Side-chain changes in an antibody Fv designed against a PqqD family protein

The target is a PqqD family protein from Phascolarctobacterium, with the sequence: MQYIKYSNIDISTYGDIYVVSIGNDADGLFSVSESAAILLRKLDEVKTYDELVREILLNYNIDESIARKDLNDFLKQMIDLKIIKQF

The starting Fv, with heavy (HC) and light (LC) chains each numbered sequentially, is: VH: EVQLVESGGGLVQPGGSLRLSCAASGFKISYFSMHWVRQAPGKGLEWVGALGVNGEKVYNSNLKSRFTISRDTSKNTVYLQMNSLRAEDTAVYYCARSKNFLVNNYFTYWGQGTLVTVSS VL: DIQMTQSPSSLSASVGDRVTITCRASESIFRWVSWYQQKPGKAPKLLIYNNNFLQSGVPSRFSGSGSGTDFTLTISSLQPEDFATYYCKQDLSLPGTFGQGTKVEIK

Folding the sequences together gives this model.
């Protein structure tokens, strides 16, 4: 499976807060964690599931099983919100 | 297994100080936002403050002059320093962690709470 | 800070009833609301996040809806284990804020 962020998605930083913007939609603002913002910025380009897992494990000392579970939950949410497209 | 254990509650006189601890196991506190939430007897939940993944401290505006959140990553522990305590600060204090390291706004892990009683 | 106002503050209902709890934000929070259940002497438990996403292990009789300032938690067929206090919380920004709670009582 491959993933990419939709082109109308922007990530802005206001101090220590990361905000995802979805085009001009009034419902299109939400805050994310720093780790989520980093992953979403990597998704300016097409990434496989395993590339995303490797990115997490490279930058965080977290068990692979936890990283995969948390990534699955995150990807499901982002796809449902039309932030990430799955191929 | 993720666990959060609060301690340091007890009886304290008005104007006093108390430090609560939240010992975490099963994860590193530096990768998650950590929150304090309190509940006065018979009342609802009130968010006290948070320590963000990037170290940012954010407080309930009514409490920020008296309460300070800190952490010791070597002990995997979050602290709540409470000063100038008042009777209205009497509550069970919960420590909470965000859902996962990518989603920081929802609290799926809570401790059992520790009771703070502020009374003469 | 964004204020969250729940209604009703309490309600009485029977097993099998449809229960609806509302929450109003003082300004738009788009879809960024979560719902928690709390039983006496216990820590709160997450039910619903991001308006309408069901937390793992939560029965499908729970649902969330709304947008902007007005949000609703619905229990389609109340069960004995659902008698509890329910809280909404705005999740748009830190600091998060809870509603004052809605107590669901038997009958």

All structures and outcomes described here are computed predictions, and none has been tested experimentally.

The first mutant, HC N100L with HC Y106R, scores below the starting design. Originally, in CDR-H3, HC N100 rests against target D70 and HC Y106 grazes target Q77. The mutant cannot be placed reliably on the target, so its contacts offer no explanation.

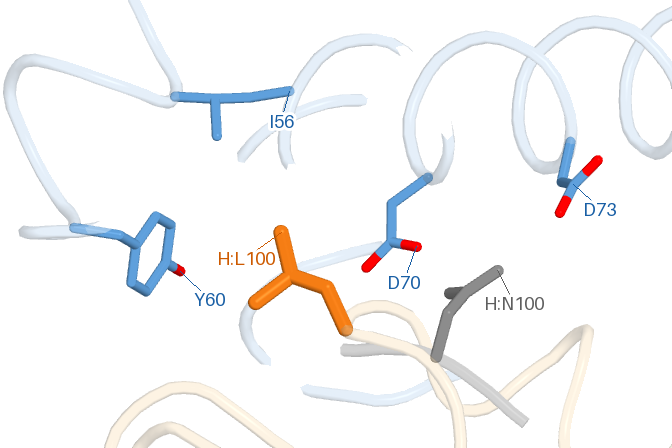
HC N100L near target I56, Y60, D70 and D73, with the old side chain gray, the new one orange and target residues blue. Here and below, any dashes link polar atoms that lie close in one sampled model; the discussion ignores those that don't recur across predictions.

HC N105Q with LC W32N is predicted to bind more tightly and becomes the best design so far. The longer glutamine keeps a hydrogen bond to target S31 and adds one to its backbone. In CDR-L1, the asparagine gives up the tryptophan's packing against target L29 and L81 but bonds to the S31 backbone, while the backbone of LC D91 also bonds to S31. This polar network may outweigh the lost packing, though neither change is tested alone.

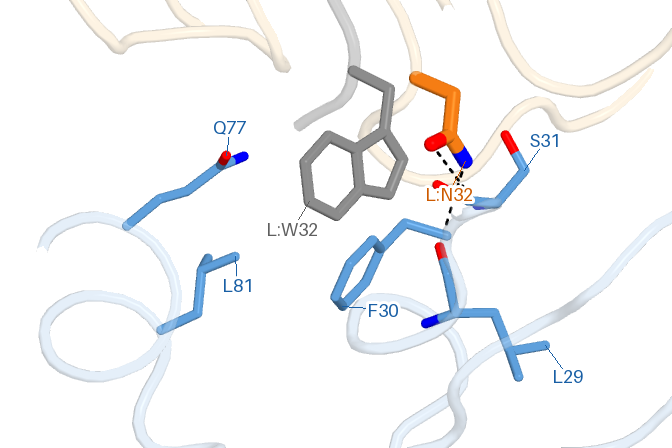
LC W32N beside target L29, F30, S31, Q77 and L81.

Combining HC F32G and HC N100I brings a large predicted loss. HC F32 has no stable target contact, HC N100 lies against target D70, and the mutant has no dependable binding mode. Glycine may loosen CDR-H1, or an aliphatic side chain may be a poor neighbour for the aspartate.

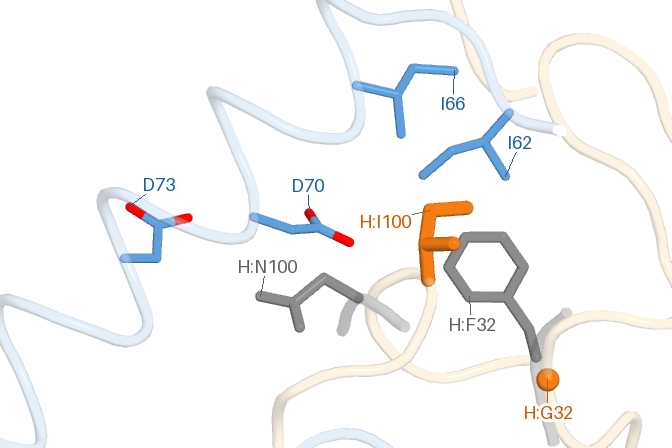
HC N100I and HC F32G with target I62, I66, D70 and D73.

The mutant carrying HC N54D and LC F53L is a poorer predicted binder. In CDR-H2, the hydrogen bond from HC N54 to target E34 disappears, plausibly because aspartate repels glutamate. In CDR-L2, the phenylalanine spans target Q77, D80 and L81, whereas leucine reaches only L81. Either loss could matter.

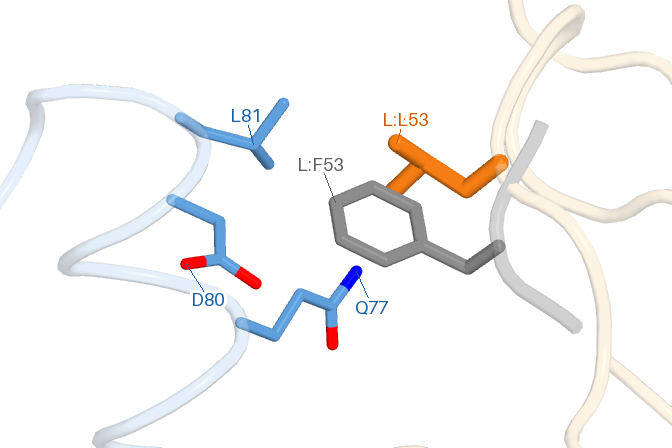
LC F53L with target Q77, D80 and L81.

LC F30L with LC R31I scores about level with the best design so far and is not kept. The leucine trades target A26 for target F30, while the isoleucine exchanges target L81 for that same ring and forms a backbone hydrogen bond with target L29. Gains elsewhere, including a bond from HC Y106 to target Q77, appear to be offset as LC F53 leaves target Q77 and D80.

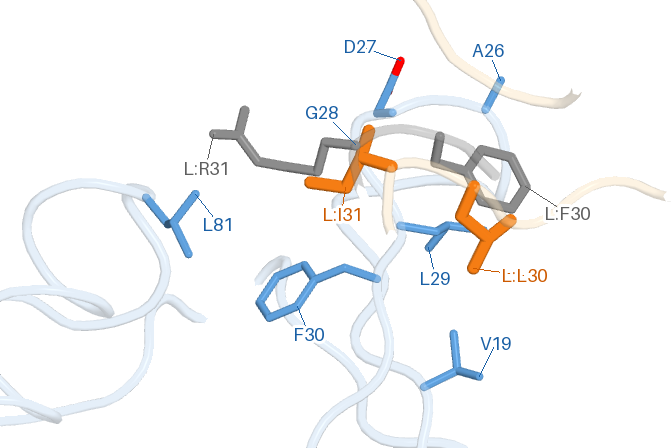
LC F30L and LC R31I near target V19, A26 to F30, and L81.

With HC Q105M and HC Y109E, the Fv is predicted to bind more weakly. Methionine cannot reproduce the glutamine's hydrogen bonds and merely brushes target S31. HC position 109 has no lasting contact in either form, so the missing amide is the likelier cause, although the new charge could act indirectly.

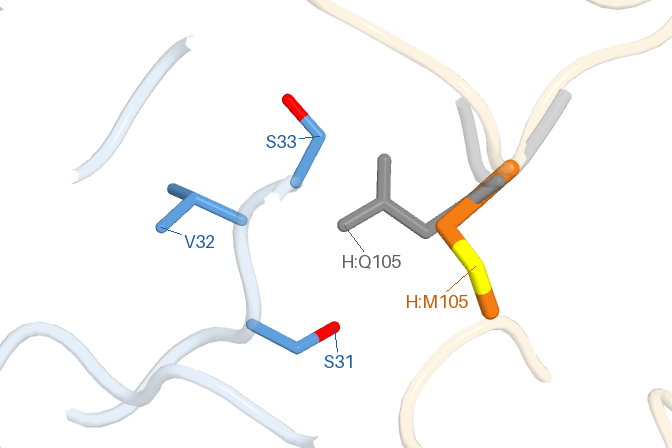
HC Q105M beside target S31, V32 and S33.

HC V53L with HC V103M gives a large predicted gain, and both changes are carried forward. HC V103 only skims the target, whereas the longer, flexible methionine lies along the helix bearing target D73, F74 and Q77. The backbone of HC F101 gains a bond to target D70, although HC Q105 and LC N32 each give up a hydrogen bond. HC position 53 has no stable contact before or after, which points to the methionine without isolating it.

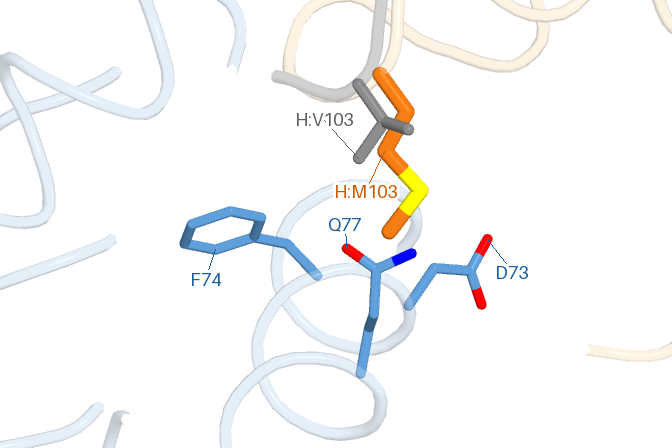
HC V103M with target D73, F74 and Q77.

LC F30V with LC N32Q scores below this new design. Valine loses the ring's packing against target L29 and F30, and glutamine loses the asparagine's hydrogen bonds to target S31. Since the amide is retained, those bonds seem to depend on side-chain length.

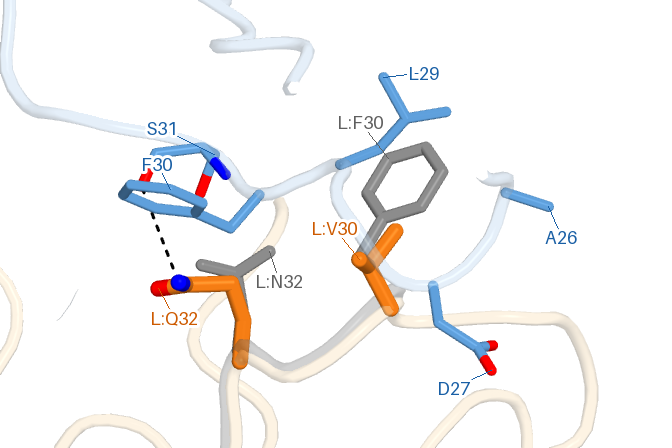
LC N32Q and LC F30V near target A26, D27, L29, F30 and S31.

HC F101W with HC L102S is a far poorer predicted binder. In the best design so far, HC F101 sits among target S35, I56, Y60, I62 and D70, and HC L102 meets target S35, L39 and F74. No reliable complex emerges for the mutant. Tryptophan may be too bulky for this largely hydrophobic surface, or serine too small and polar.

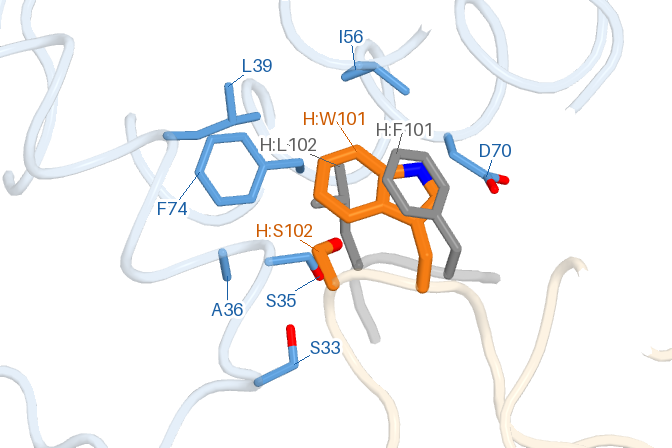
HC F101W and HC L102S among target S33, S35, A36, L39, I56, D70 and F74.

Pairing HC L102S with LC F53L also produces a large predicted loss. The changes remove the leucine beside target L39 and F74 and the ring over target Q77, D80 and L81, and the mutant's placement is uncertain. Both serine mutants fare badly, suggesting a need for the leucine, although each has a second change.

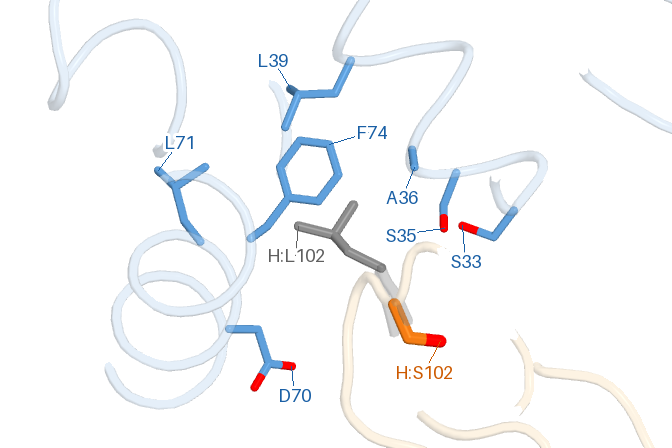
HC L102S, overlaid on the earlier design's pose, with target S33, S35, A36, L39, D70, L71 and F74.

LC R31P with the framework change LC Y49Q leaves predicted binding about the same and is set aside. Proline keeps the contact with target F30 and adds G28, while glutamine bonds to target Q77, which the tyrosine hardly reaches. In apparent compensation, LC F30 loses target L29 and LC F53 loses target Q77.

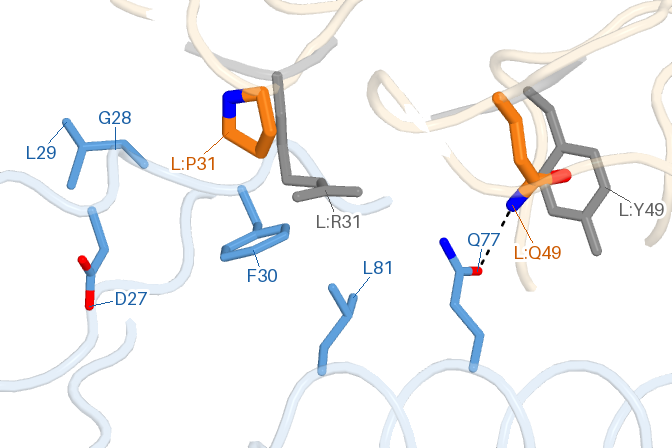
LC R31P and LC Y49Q near target D27 to F30, Q77 and L81.

LC F30L with LC F53L is predicted to bind more weakly. LC L30 adds contacts with target V19 and D27, but LC L53 no longer reaches target D80, and LC R31 leaves target F30. Every mutant containing LC F53L scores lower, so a broad ring probably suits this helical face better.

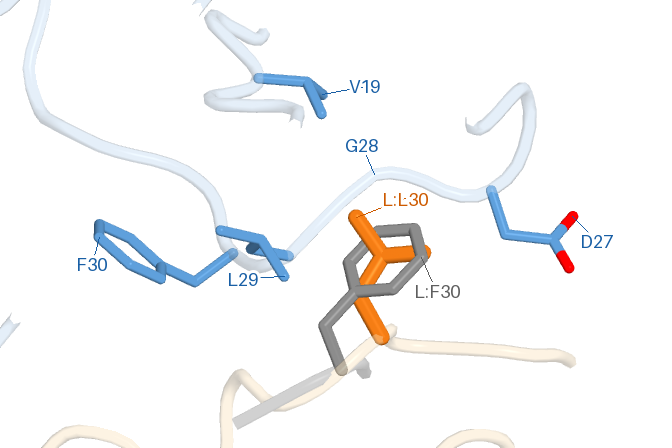
LC F30L with target V19 and D27 to F30.

LC R31I with LC L92F scores above the best design so far and replaces it. Isoleucine contacts target F30, as arginine does. In CDR-L3, phenylalanine preserves the backbone bond to target S31 and adds packing against the target's strand residues I17 and S31. The larger ring is the more plausible source of the gain, since LC R31I also appears in an earlier neutral pair.

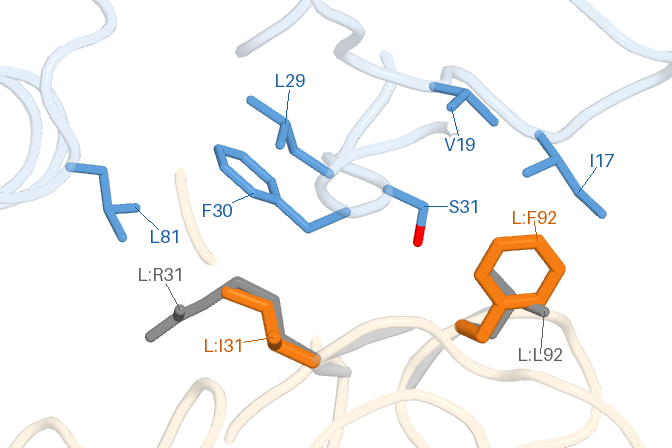
LC L92F and LC R31I among target I17, V19, L29, F30, S31 and L81.

HC F32Y with HC N104D makes no clear difference to predicted binding and is not retained. Before and after, HC position 32 only grazes target I66 and D70, and HC position 104 target S33. Such marginal sites seem to tolerate side chains of similar shape.

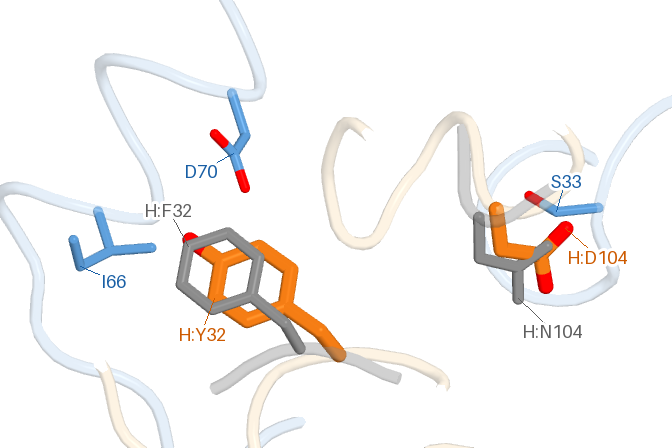
HC F32Y and HC N104D with target S33, I66 and D70.

HC F32V with LC D91E scores far below the best design so far. Valine loses the slight contact with target I66 and D70, while LC E91 gains a backbone bond to target S31. Elsewhere, HC F101 loses its bond to target D70 and HC Y31 its contact with target D63. The direct contacts do not explain so large a loss, which may reflect altered support for the loops.

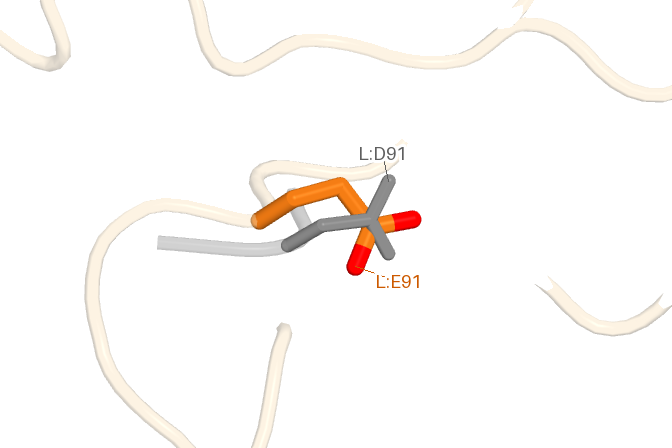
LC D91E, with no target residue close enough to be drawn.

HC S30P with LC F30L is predicted to bind about as well and is not adopted. HC position 30 makes no persistent contact in either form, and the leucine covers target G28, L29 and F30 just as phenylalanine does.

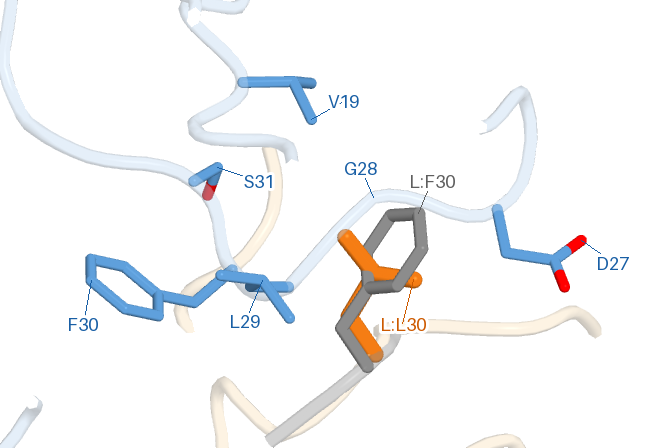
LC F30L beside target V19 and D27 to S31.

HC F32L with LC F30A also scores about the same, leaving the design unchanged. Leucine loses the faint contact with target I66 and D70, and alanine still meets target L29 and F30, though not G28. Neither ring seems essential, although new contacts from LC I31 to target L81 and LC N50 to target Q77 may compensate.

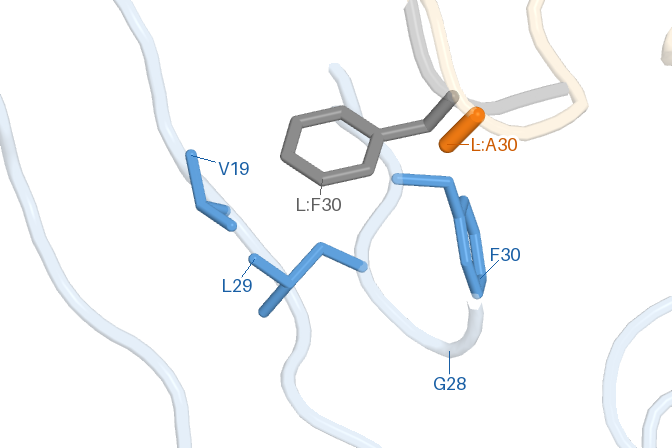
LC F30A with target V19, G28, L29 and F30.

LC I29V with LC Q55E yields neither a predicted gain nor a loss and is not kept. Neither position engages the target stably before or after. Elsewhere, LC F92 gains packing against target V19 while HC F101 loses it against target S35.

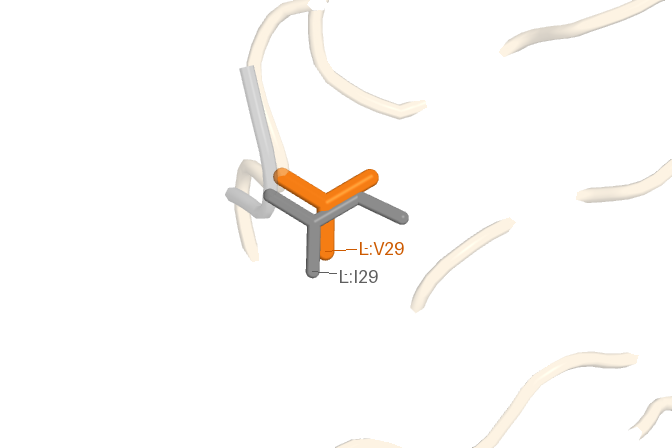
LC I29V, with no target residue near enough to be shown.

The best design overall carries HC V53L, V103M and N105Q with LC R31I, W32N and L92F, and is a far better predicted binder than the start, with a confidently modelled interface. Its sequence is: VH: EVQLVESGGGLVQPGGSLRLSCAASGFKISYFSMHWVRQAPGKGLEWVGALGLNGEKVYNSNLKSRFTISRDTSKNTVYLQMNSLRAEDTAVYYCARSKNFLMNQYFTYWGQGTLVTVSS VL: DIQMTQSPSSLSASVGDRVTITCRASESIFINVSWYQQKPGKAPKLLIYNNNFLQSGVPSRFSGSGSGTDFTLTISSLQPEDFATYYCKQDFSLPGTFGQGTKVEIK

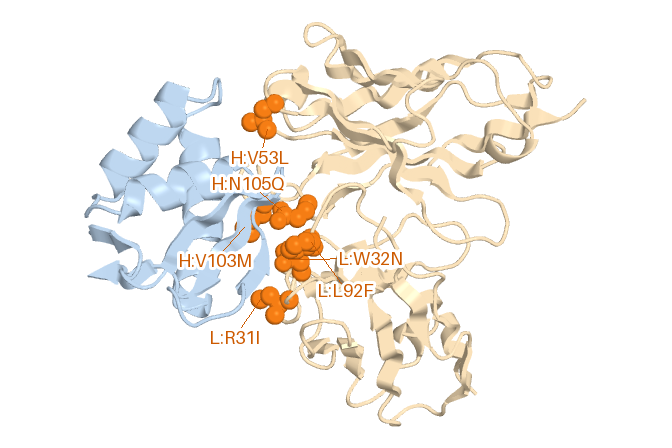
The final complex, with the target pale blue, the binder pale orange and side chains that differ from the start as orange spheres.

Against this target, the predictions favor a hydrophobic CDR-H3 on the helices: HC F101 against target I56, Y60 and I62, HC L102 against L39 and F74, and a long side chain such as HC M103 along D73 and F74. Aromatic rings flank this core, with HC Y31 near target N61 and I62, LC F53 over Q77, D80 and L81, and LC F92 on I17. Around target S31, amides of suitable length are preferred, namely LC N32 and HC Q105. LC positions 30 and 31 are more permissive.

Because the changes come in pairs, what to avoid remains an inference. The predictions disfavor serine at HC 102, aliphatic residues at HC 100, leucine at LC 53 and loss of the hydrogen bonds to target S31. They also suggest caution with glycine or valine at HC 32, tryptophan at HC 101, glutamate at LC 91, and an acidic residue at HC 54 beside target E34.